Target, the broad specificity phosphatase PhoE from the Terrabacteria group: MTKFYFIRHGETDFTLADTKIYKNWGFNMLPLSNKGVEQIKATAKDKRLKSAKIIVTSPYGRAMHSAAIISKELGIDLVVETNLHEWVANIDYNYIPDDEAKENLKEFFKNDGEKSNDPKYNYETANSMKDRVYLVLEKYKNYGEVIIVCHGLLMERFLDVCEVSNGEIVEYILE

Starting binder, a nanobody numbered sequentially along its chain: QVQLVESGGGLVQPGRSLRLSCAASGYLSRYRRAAWYRQAPGKQRELVASITSDGRTKYADSVKGRFTISRDNGKNTVYLQMNSLKPEDTAVYYCNVARTRYWGQGTQVTVSS

Backbone model:
């Protein structure tokens, strides 16, 4: 029995999102905003986290930035797990423009996260997200208490919660 | 963190109705899915009905057409209207929100002559 503390990364700094580096290639490397840093500093002081043994984080810049802040506060190691990345608008992992990604997200919600009947849409399903989160949790199930730093939609669909705020902690027990 | 209190169970005759209530200590709108489960003696806990925050429902085959799940986010309450009750509906009924495995003590429903 291991308790997992799921934490959504802090607010992302989108002020540079349209610049050359971050527009396509580096979009998921964007750091936290100043507000995002303060959100996570506050989260890191939450007493529930004091007994955590390890931090497991998404590879995205906003998540790793959040995990680093928590690691500094708690004095525990972090590891990166690619399977904690956010929902993807297409399962080929190709970059697509924001307008197309938004359309795919609408279709995802229309179908309650299930595969669309329209073959035009190739977004990641809710079950795909759940499966890859479980793969990560199984690797760390013997640690007792583990922090997971990840993303809003991933947490919503894995934990069956709504409106996860930046820096919010949601507890999960894997038996 | 969320506390759940089930109520409304009791002893009823076959064919009668009961309405179960589940009061949540936090904001119910926070939870994408709310559900009722039941556990009869010697059996595993089974899903009876679920409802999402946008009103999508699912029912176990054994209760379709007889049971109705609803949620009132303003009152932080999930309901299960159970009509045309049968002896095989006898169980402890539990509500649950999210996958955080928080279970209340449940409410006993007994359907017997």
């Amino acid at each position: 029995m291991t308790k997992f503390y799921f934490i959504r990364h802090g607010e992302t700094d989108f002020t540079l999102a349209d610049t050359k580096i971050y527009k396509n290639w580096g979009f998921n490397m964007l750091p936290l905003s100043n507000k995002g840093v303060e959100q996570i500093k506050a989260t890191a002081k939450d007493k529930r986290l004091k007994s955590a043994k390890i931090i497991v984080t998404s590879p995205y810049g906003r998540a790793m930035h959040s995990a680093a802040i928590i690691s500094k506060e708690l004095g525990i190691d972090l590891v990166v797990e690619t399977n904690l990345h956010e929902w993807v608008a297409n399962i080929d992992y190709n970059y697509i423009p924001d307008d197309e990604a938004k359309e795919n997200l609408k279709e995802f919600f229309k179908n309650d996260g299930e595969k669309s009947n329209d073959p035009k849409y190739n977004y990641e399903t809710a079950n795909s997200m759940k499966d890859r989160v479980y793969l990560v949790l199984e690797k760390y199930k013997n640690y007792g208490e583990v922090i997971i730093v990840c993303h809003g939609l991933l947490m919503e669909r894995f934990l069956d919660v709504c409106e996860v705020s930046n820096g919010e902690i949601v507890e999960y027990i894997l038996e | 963190q969320v506390q759940l209190v089930e109520s409304g169970g009791g002893l009823v005759q076959p064919g009668r109705s009961l309405r179960l209530s589940c009061a949540a200590s936090g904001y119910l709108s926070r939870y994408r899915r709310a559900a009722w489960y039941r556990q009869a003696p010697g059996k595993q806990r089974e899903l009876v009905a679920s409802i999402t925050s946008d009103g999508r429902t699912k029912y176990a085959d054994s209760v379709k057409g007889r049971f109705t799940i609803s949620r009132d986010n303003g009152k932080n309450t999930v309901y299960l209207q159970m009509n045309s009750l049968k002896p095989e509906d006898t169980a402890v009924y539990y509500c649950n929100v999210a996958r955080t495995r928080y279970w209340g003590q449940g409410t006993q429903v007994t359907v017997s002559s």

The site centers on a target loop running from D160 to V164, with D112 and the strand residue E168 nearby. It offers acidic side chains and exposed backbone. In the binder's CDR1, R30 hydrogen-bonds to the backbone of the target's C162 and forms a salt bridge with E168, Y31 rests on V161, and R32 pairs with D112 and D160. The binder's R56, in CDR2, reaches K110 and D112, while R99, in CDR3, lies against L159 and D160.

All structures and outcomes here are computed, not measured, with each mutation judged by how a structure prediction rates the interface. Every step mutates the best design so far, called the reference, and is compared with it.

Step 1, R30T, ranks far worse than the starting design. The arginine holds the target's C162 through two hydrogen bonds and extends to E168. Threonine is short, branched and uncharged, so it cannot make that salt bridge, which may be part of the problem. The variant has no reliable pose from which to read new contacts, and R30 stays.

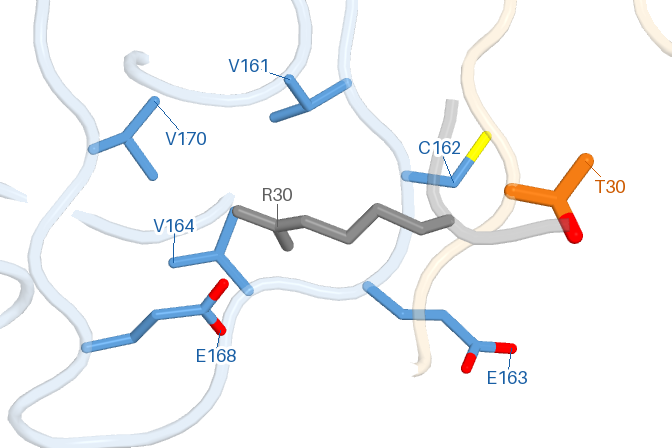
R30T beside the target's C162 and E168, with the old side chain in gray, the new one in orange and target residues in blue. Throughout, dashed lines are the polar contacts of just the one model drawn; the text follows the consensus of the predictions, so the two can differ.

Step 2 combines Y31R+A98I, and predicted binding is much weaker. In the reference, Y31 lies against the target's V161, and A98 in CDR3 only grazes L159, D160 and V161. One mutation replaces an aromatic ring with a charge and the other adds branched bulk. The binder can no longer be placed with confidence, but this step alone cannot tell us which change is responsible. Neither is kept.

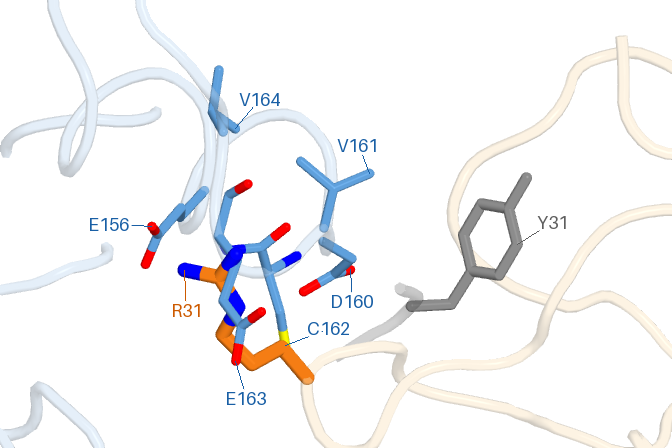
Y31R shown with the target's E156 and residues D160 to V164.

In step 3, T52I outperforms the reference in silico. The threonine in CDR2 has no consistent contact with the target, whereas isoleucine packs against D112. Even an acidic residue has carbon atoms that a nonpolar neighbor can cover, and this added contact plausibly accounts for the gain. The reference now carries I52.

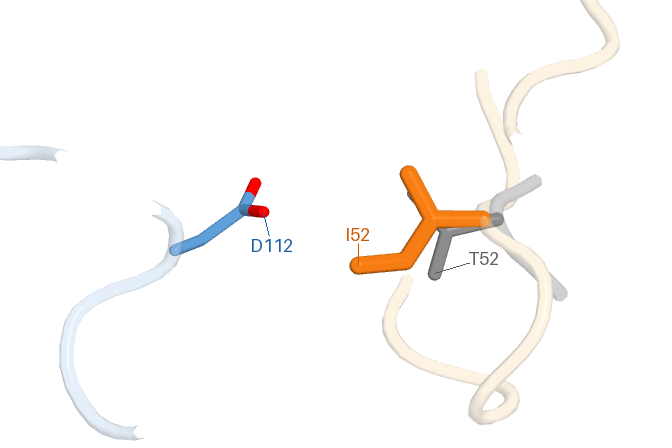
T52I next to the target's D112.

Step 4, A98M, ranks about level with the reference. Alanine here sits against the target's D160, while methionine leans on L159 and V161 instead. A flexible hydrophobic side chain can thus be accommodated, but it seems only to trade one contact for others. The alanine is retained.

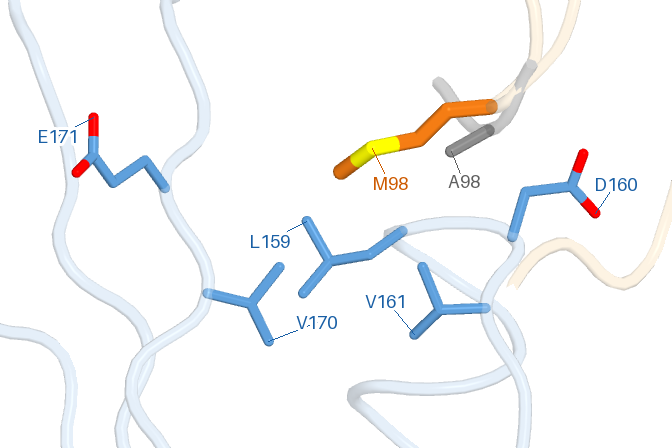
A98M with the target's L159, D160, V161, V170 and E171.

Step 5 makes A98G, which is expected to be a stronger binder. Alanine's packing on the target's D160 dwindles to a glancing touch, but elsewhere the backbone of the binder's R33 gains a hydrogen bond to D160. Removing the methyl group may let the two chains settle closer around this aspartate. A mutation can therefore matter through a contact made by another residue. G98 joins I52 in the reference.

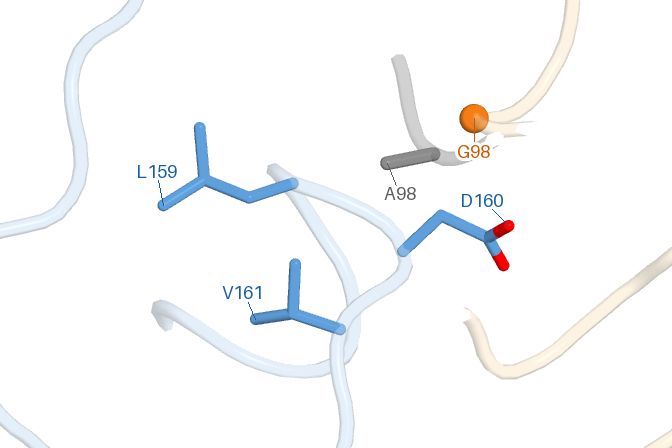
A98G with the target's L159, D160 and V161.

Step 6 is Y31R alone, and it underperforms by a wide margin in silico. The tyrosine's contact with the target's V161 gives way to a complex with no trustworthy pose. Although the site is acidic, the immediate partner here is a valine, which presumably suits a ring better than a charged group. Y31R could by itself explain step 2, leaving the effect of A98I unknown. Y31 remains.

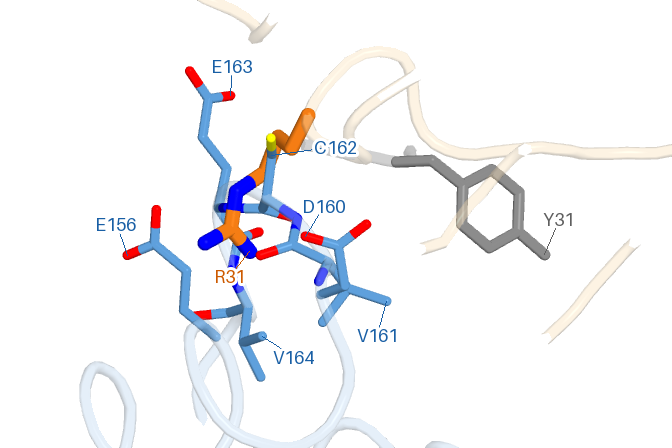
Y31R in relation to the target's V161 and the surrounding residues E156, D160 and C162 to V164.

With R99G in step 7, predicted binding is stronger. The arginine looks well connected: it hydrogen-bonds to the target's Y134 and to the backbone of F158, and its own backbone bonds to D160. However, it also brings a positive charge close to the target's K130. Glycine gives all of this up and merely brushes D160. Relief of that repulsion, or extra freedom in CDR3, may outweigh the lost bonds. G99 is carried forward.

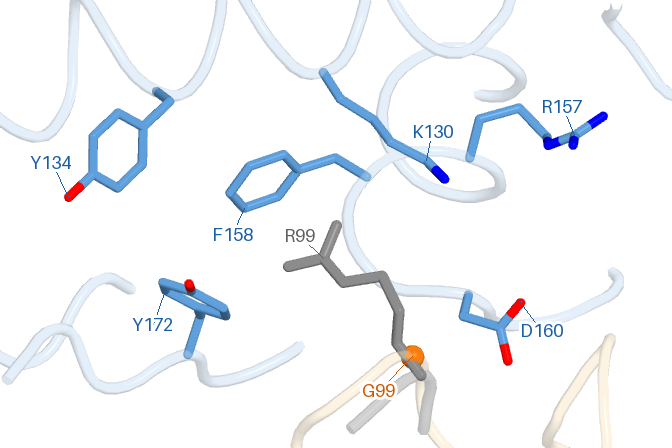
R99G with target residues including K130, Y134, F158 and D160.

Step 8, R30G, ranks worse. Glycine preserves the backbone-to-backbone hydrogen bond with the target's C162, but loses the second bond to C162, the packing on V161 and the salt bridge with E168. As in step 1, the result suggests that a long, positive side chain is useful here. Why glycine retains a pose when threonine does not is unclear from the contacts, and the two are tested in different references. R30 is kept.

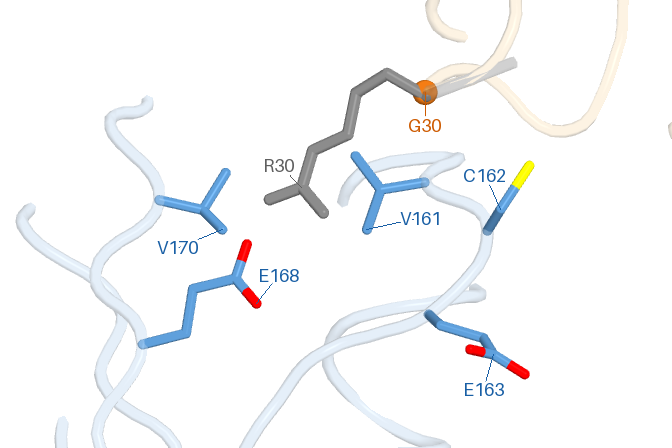
R30G with the target's V161, C162, E163, E168 and V170.

Step 9, R32N, is expected to be a far weaker binder. R32 forms salt bridges with the target's D112 and D160, packs against R157, D160 and C162, and shares a backbone hydrogen bond with D160. Asparagine has neither the reach nor the charge to span the two aspartates, and the prediction finds no convincing pose. Like R99, this arginine lies near a positive target residue, R157, but here two acidic partners probably more than compensate. The reference keeps R32.

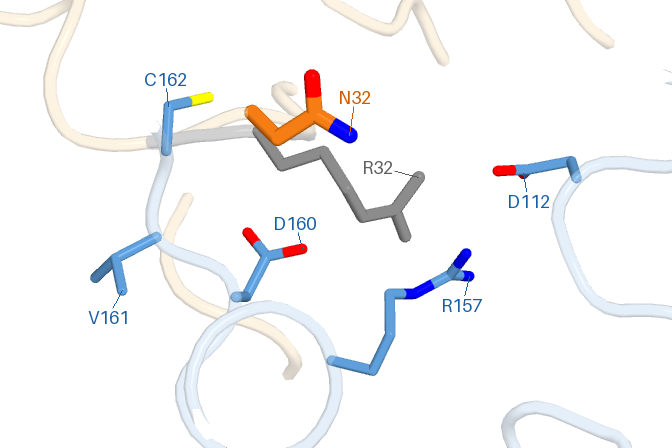
R32N with the target's D112, R157, D160, V161 and C162.

In step 10, S29L ranks far below the reference. The serine makes only marginal contact with the target's C162, yet the leucine variant has no dependable placement. The contacts do not explain so large an effect. One possibility is that leucine disturbs the shape of CDR1 just ahead of residues 30 to 32. S29 stays.

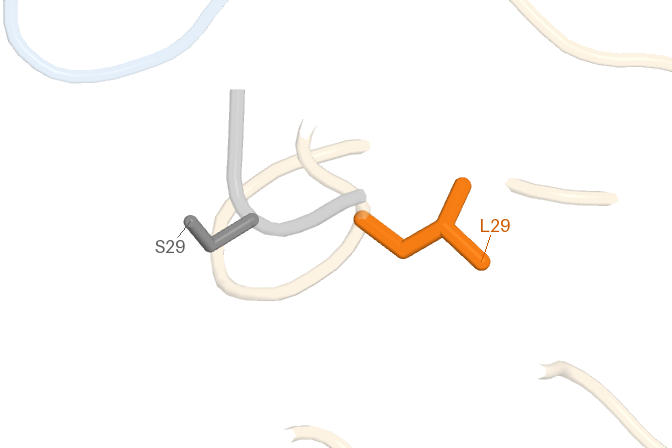
S29L in the binder, with no target residue close enough to be drawn.

For step 11, D54N, predicted binding is weaker. Neither aspartate nor asparagine at this CDR2 position touches the target consistently, but the binder's R56 loses a hydrogen bond to the backbone of the target's F109. The aspartate's negative charge may help position that arginine, an indirect role that the neutral amide would fill less well. D54 is retained.

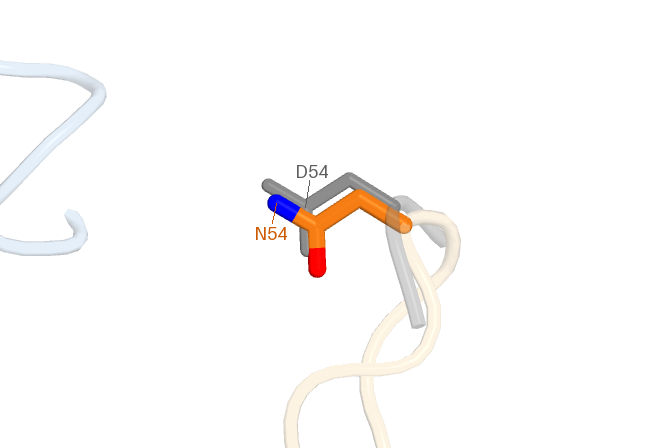
D54N in the binder, with no target residue within drawing range.

Step 12 pairs R30K+S53P and outperforms the reference in silico. Lysine maintains both hydrogen bonds to the target's C162 and the salt bridge with E168, though not arginine's packing on V161. Proline, like the serine before it, only skims C162, and might stiffen CDR2. Meanwhile, the binder's R101 in CDR3 gains a hydrogen bond to the backbone of the target's E171. Neither mutation is tested alone, so the credit belongs to the pair, and both enter the reference.

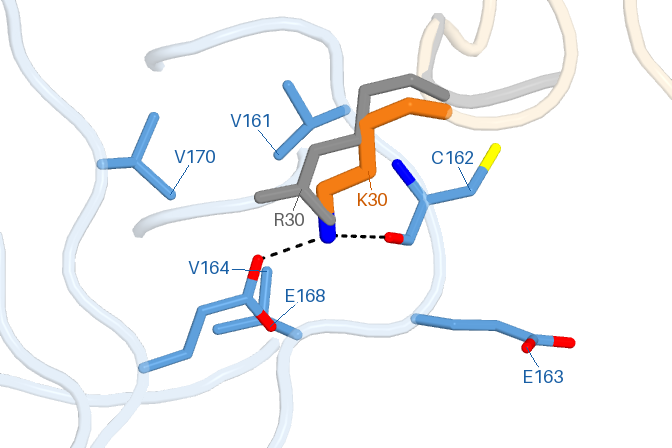
R30K with the target's V161 to V164, E168 and V170.

Step 13, K30W, underperforms heavily in silico. The lysine's bonds to the target's C162 and E168 disappear, and the binder adopts a different pose in which tryptophan lies against the target's K106. A bulky neutral ring apparently cannot replace the positive side chain, so this new contact comes with the loss of the original arrangement. K30 stays.

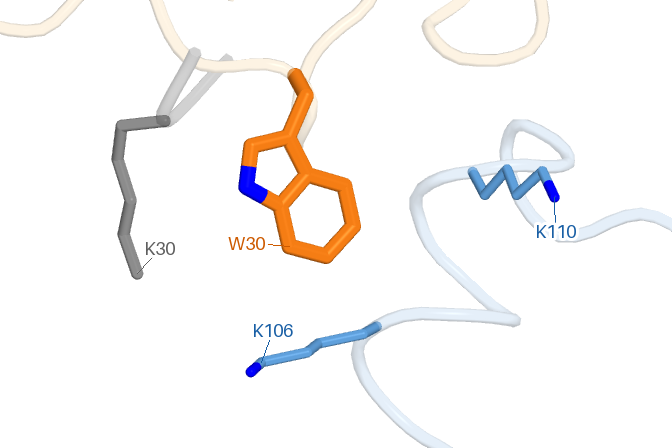
K30W with the target's K106 and K110.

Step 14, R56K, is expected to be a weaker binder. The arginine hydrogen-bonds to the backbone of the target's F109 and K110, at the end of a helix, while lysine makes only light contact with K110, N111 and D112. Charge is conserved, so the likely difference is arginine's broad guanidinium group, which can donate to several carbonyl oxygens at once. The swap accepted at position 30 does not transfer here, and R56 remains.

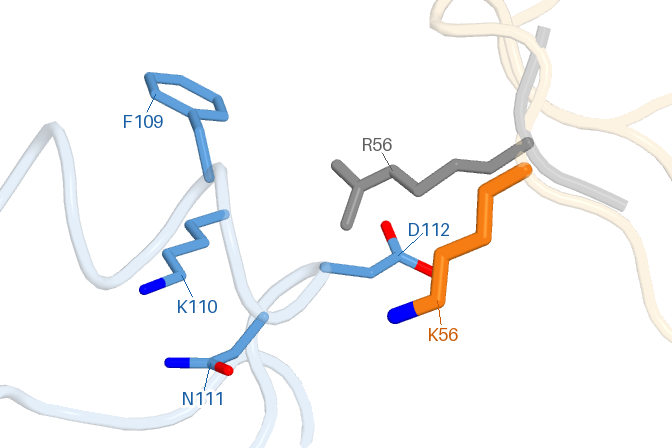
R56K with the target's F109, K110, N111 and D112.

Step 15, R56Y, ranks much worse. Both bonds to the target's F109 and K110 are lost, and tyrosine finds no lasting contact in their place. It lacks the charge as well as the guanidinium group, which may explain why the loss is larger than with lysine. The reference is unchanged.

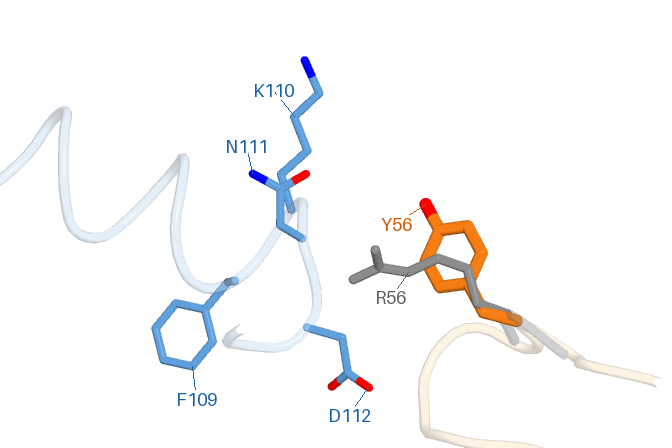
R56Y with the target's F109, K110, N111 and D112.

The best design overall comes from step 12 and carries R30K+T52I+S53P+A98G+R99G. It ranks far better than the start, and its interface is predicted with confidence.

Final sequence: QVQLVESGGGLVQPGRSLRLSCAASGYLSKYRRAAWYRQAPGKQRELVASIIPDGRTKYADSVKGRFTISRDNGKNTVYLQMNSLKPEDTAVYYCNVGGTRYWGQGTQVTVSS

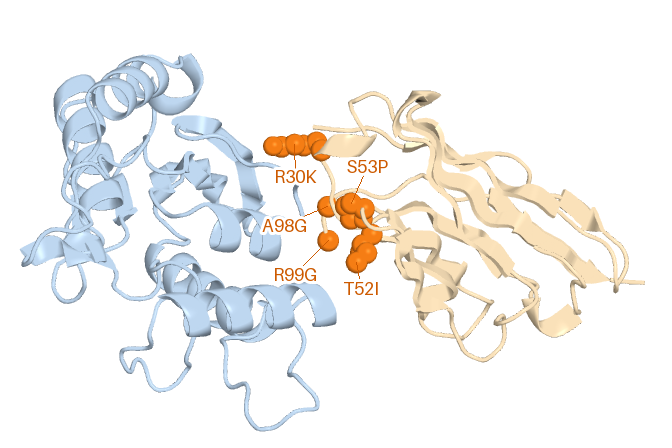
The final complex, with the target in pale blue, the binder in pale orange and the side chains that differ from the start as orange spheres.

Against this target, the predictions favor a binder whose CDR1 grips the D160 to C162 loop through backbone hydrogen bonds and well-placed side chains. Binder position 30 calls for lysine or arginine to reach E168, position 31 for tyrosine against V161, and position 32 for arginine between D112 and D160. In CDR2, the preferred residues are isoleucine at 52 against D112 and arginine at 56 against the backbone of F109 and K110, with aspartate retained at 54. Proline at 53 is supported only together with K30. In CDR3, glycines at 98 and 99 are favored, and in the final model the binder's R33 bonds to D160 while R101 bonds to the backbone of L159 and E171 and packs on L159 and Y172.

The predictions argue against short or bulky neutral residues at 30, leucine at 29, and the replacements tried for Y31, R32, D54 and R56. Positive charge appears useful where it meets an acidic side chain or backbone oxygens, and is best avoided against the target's V161 or beside its K130.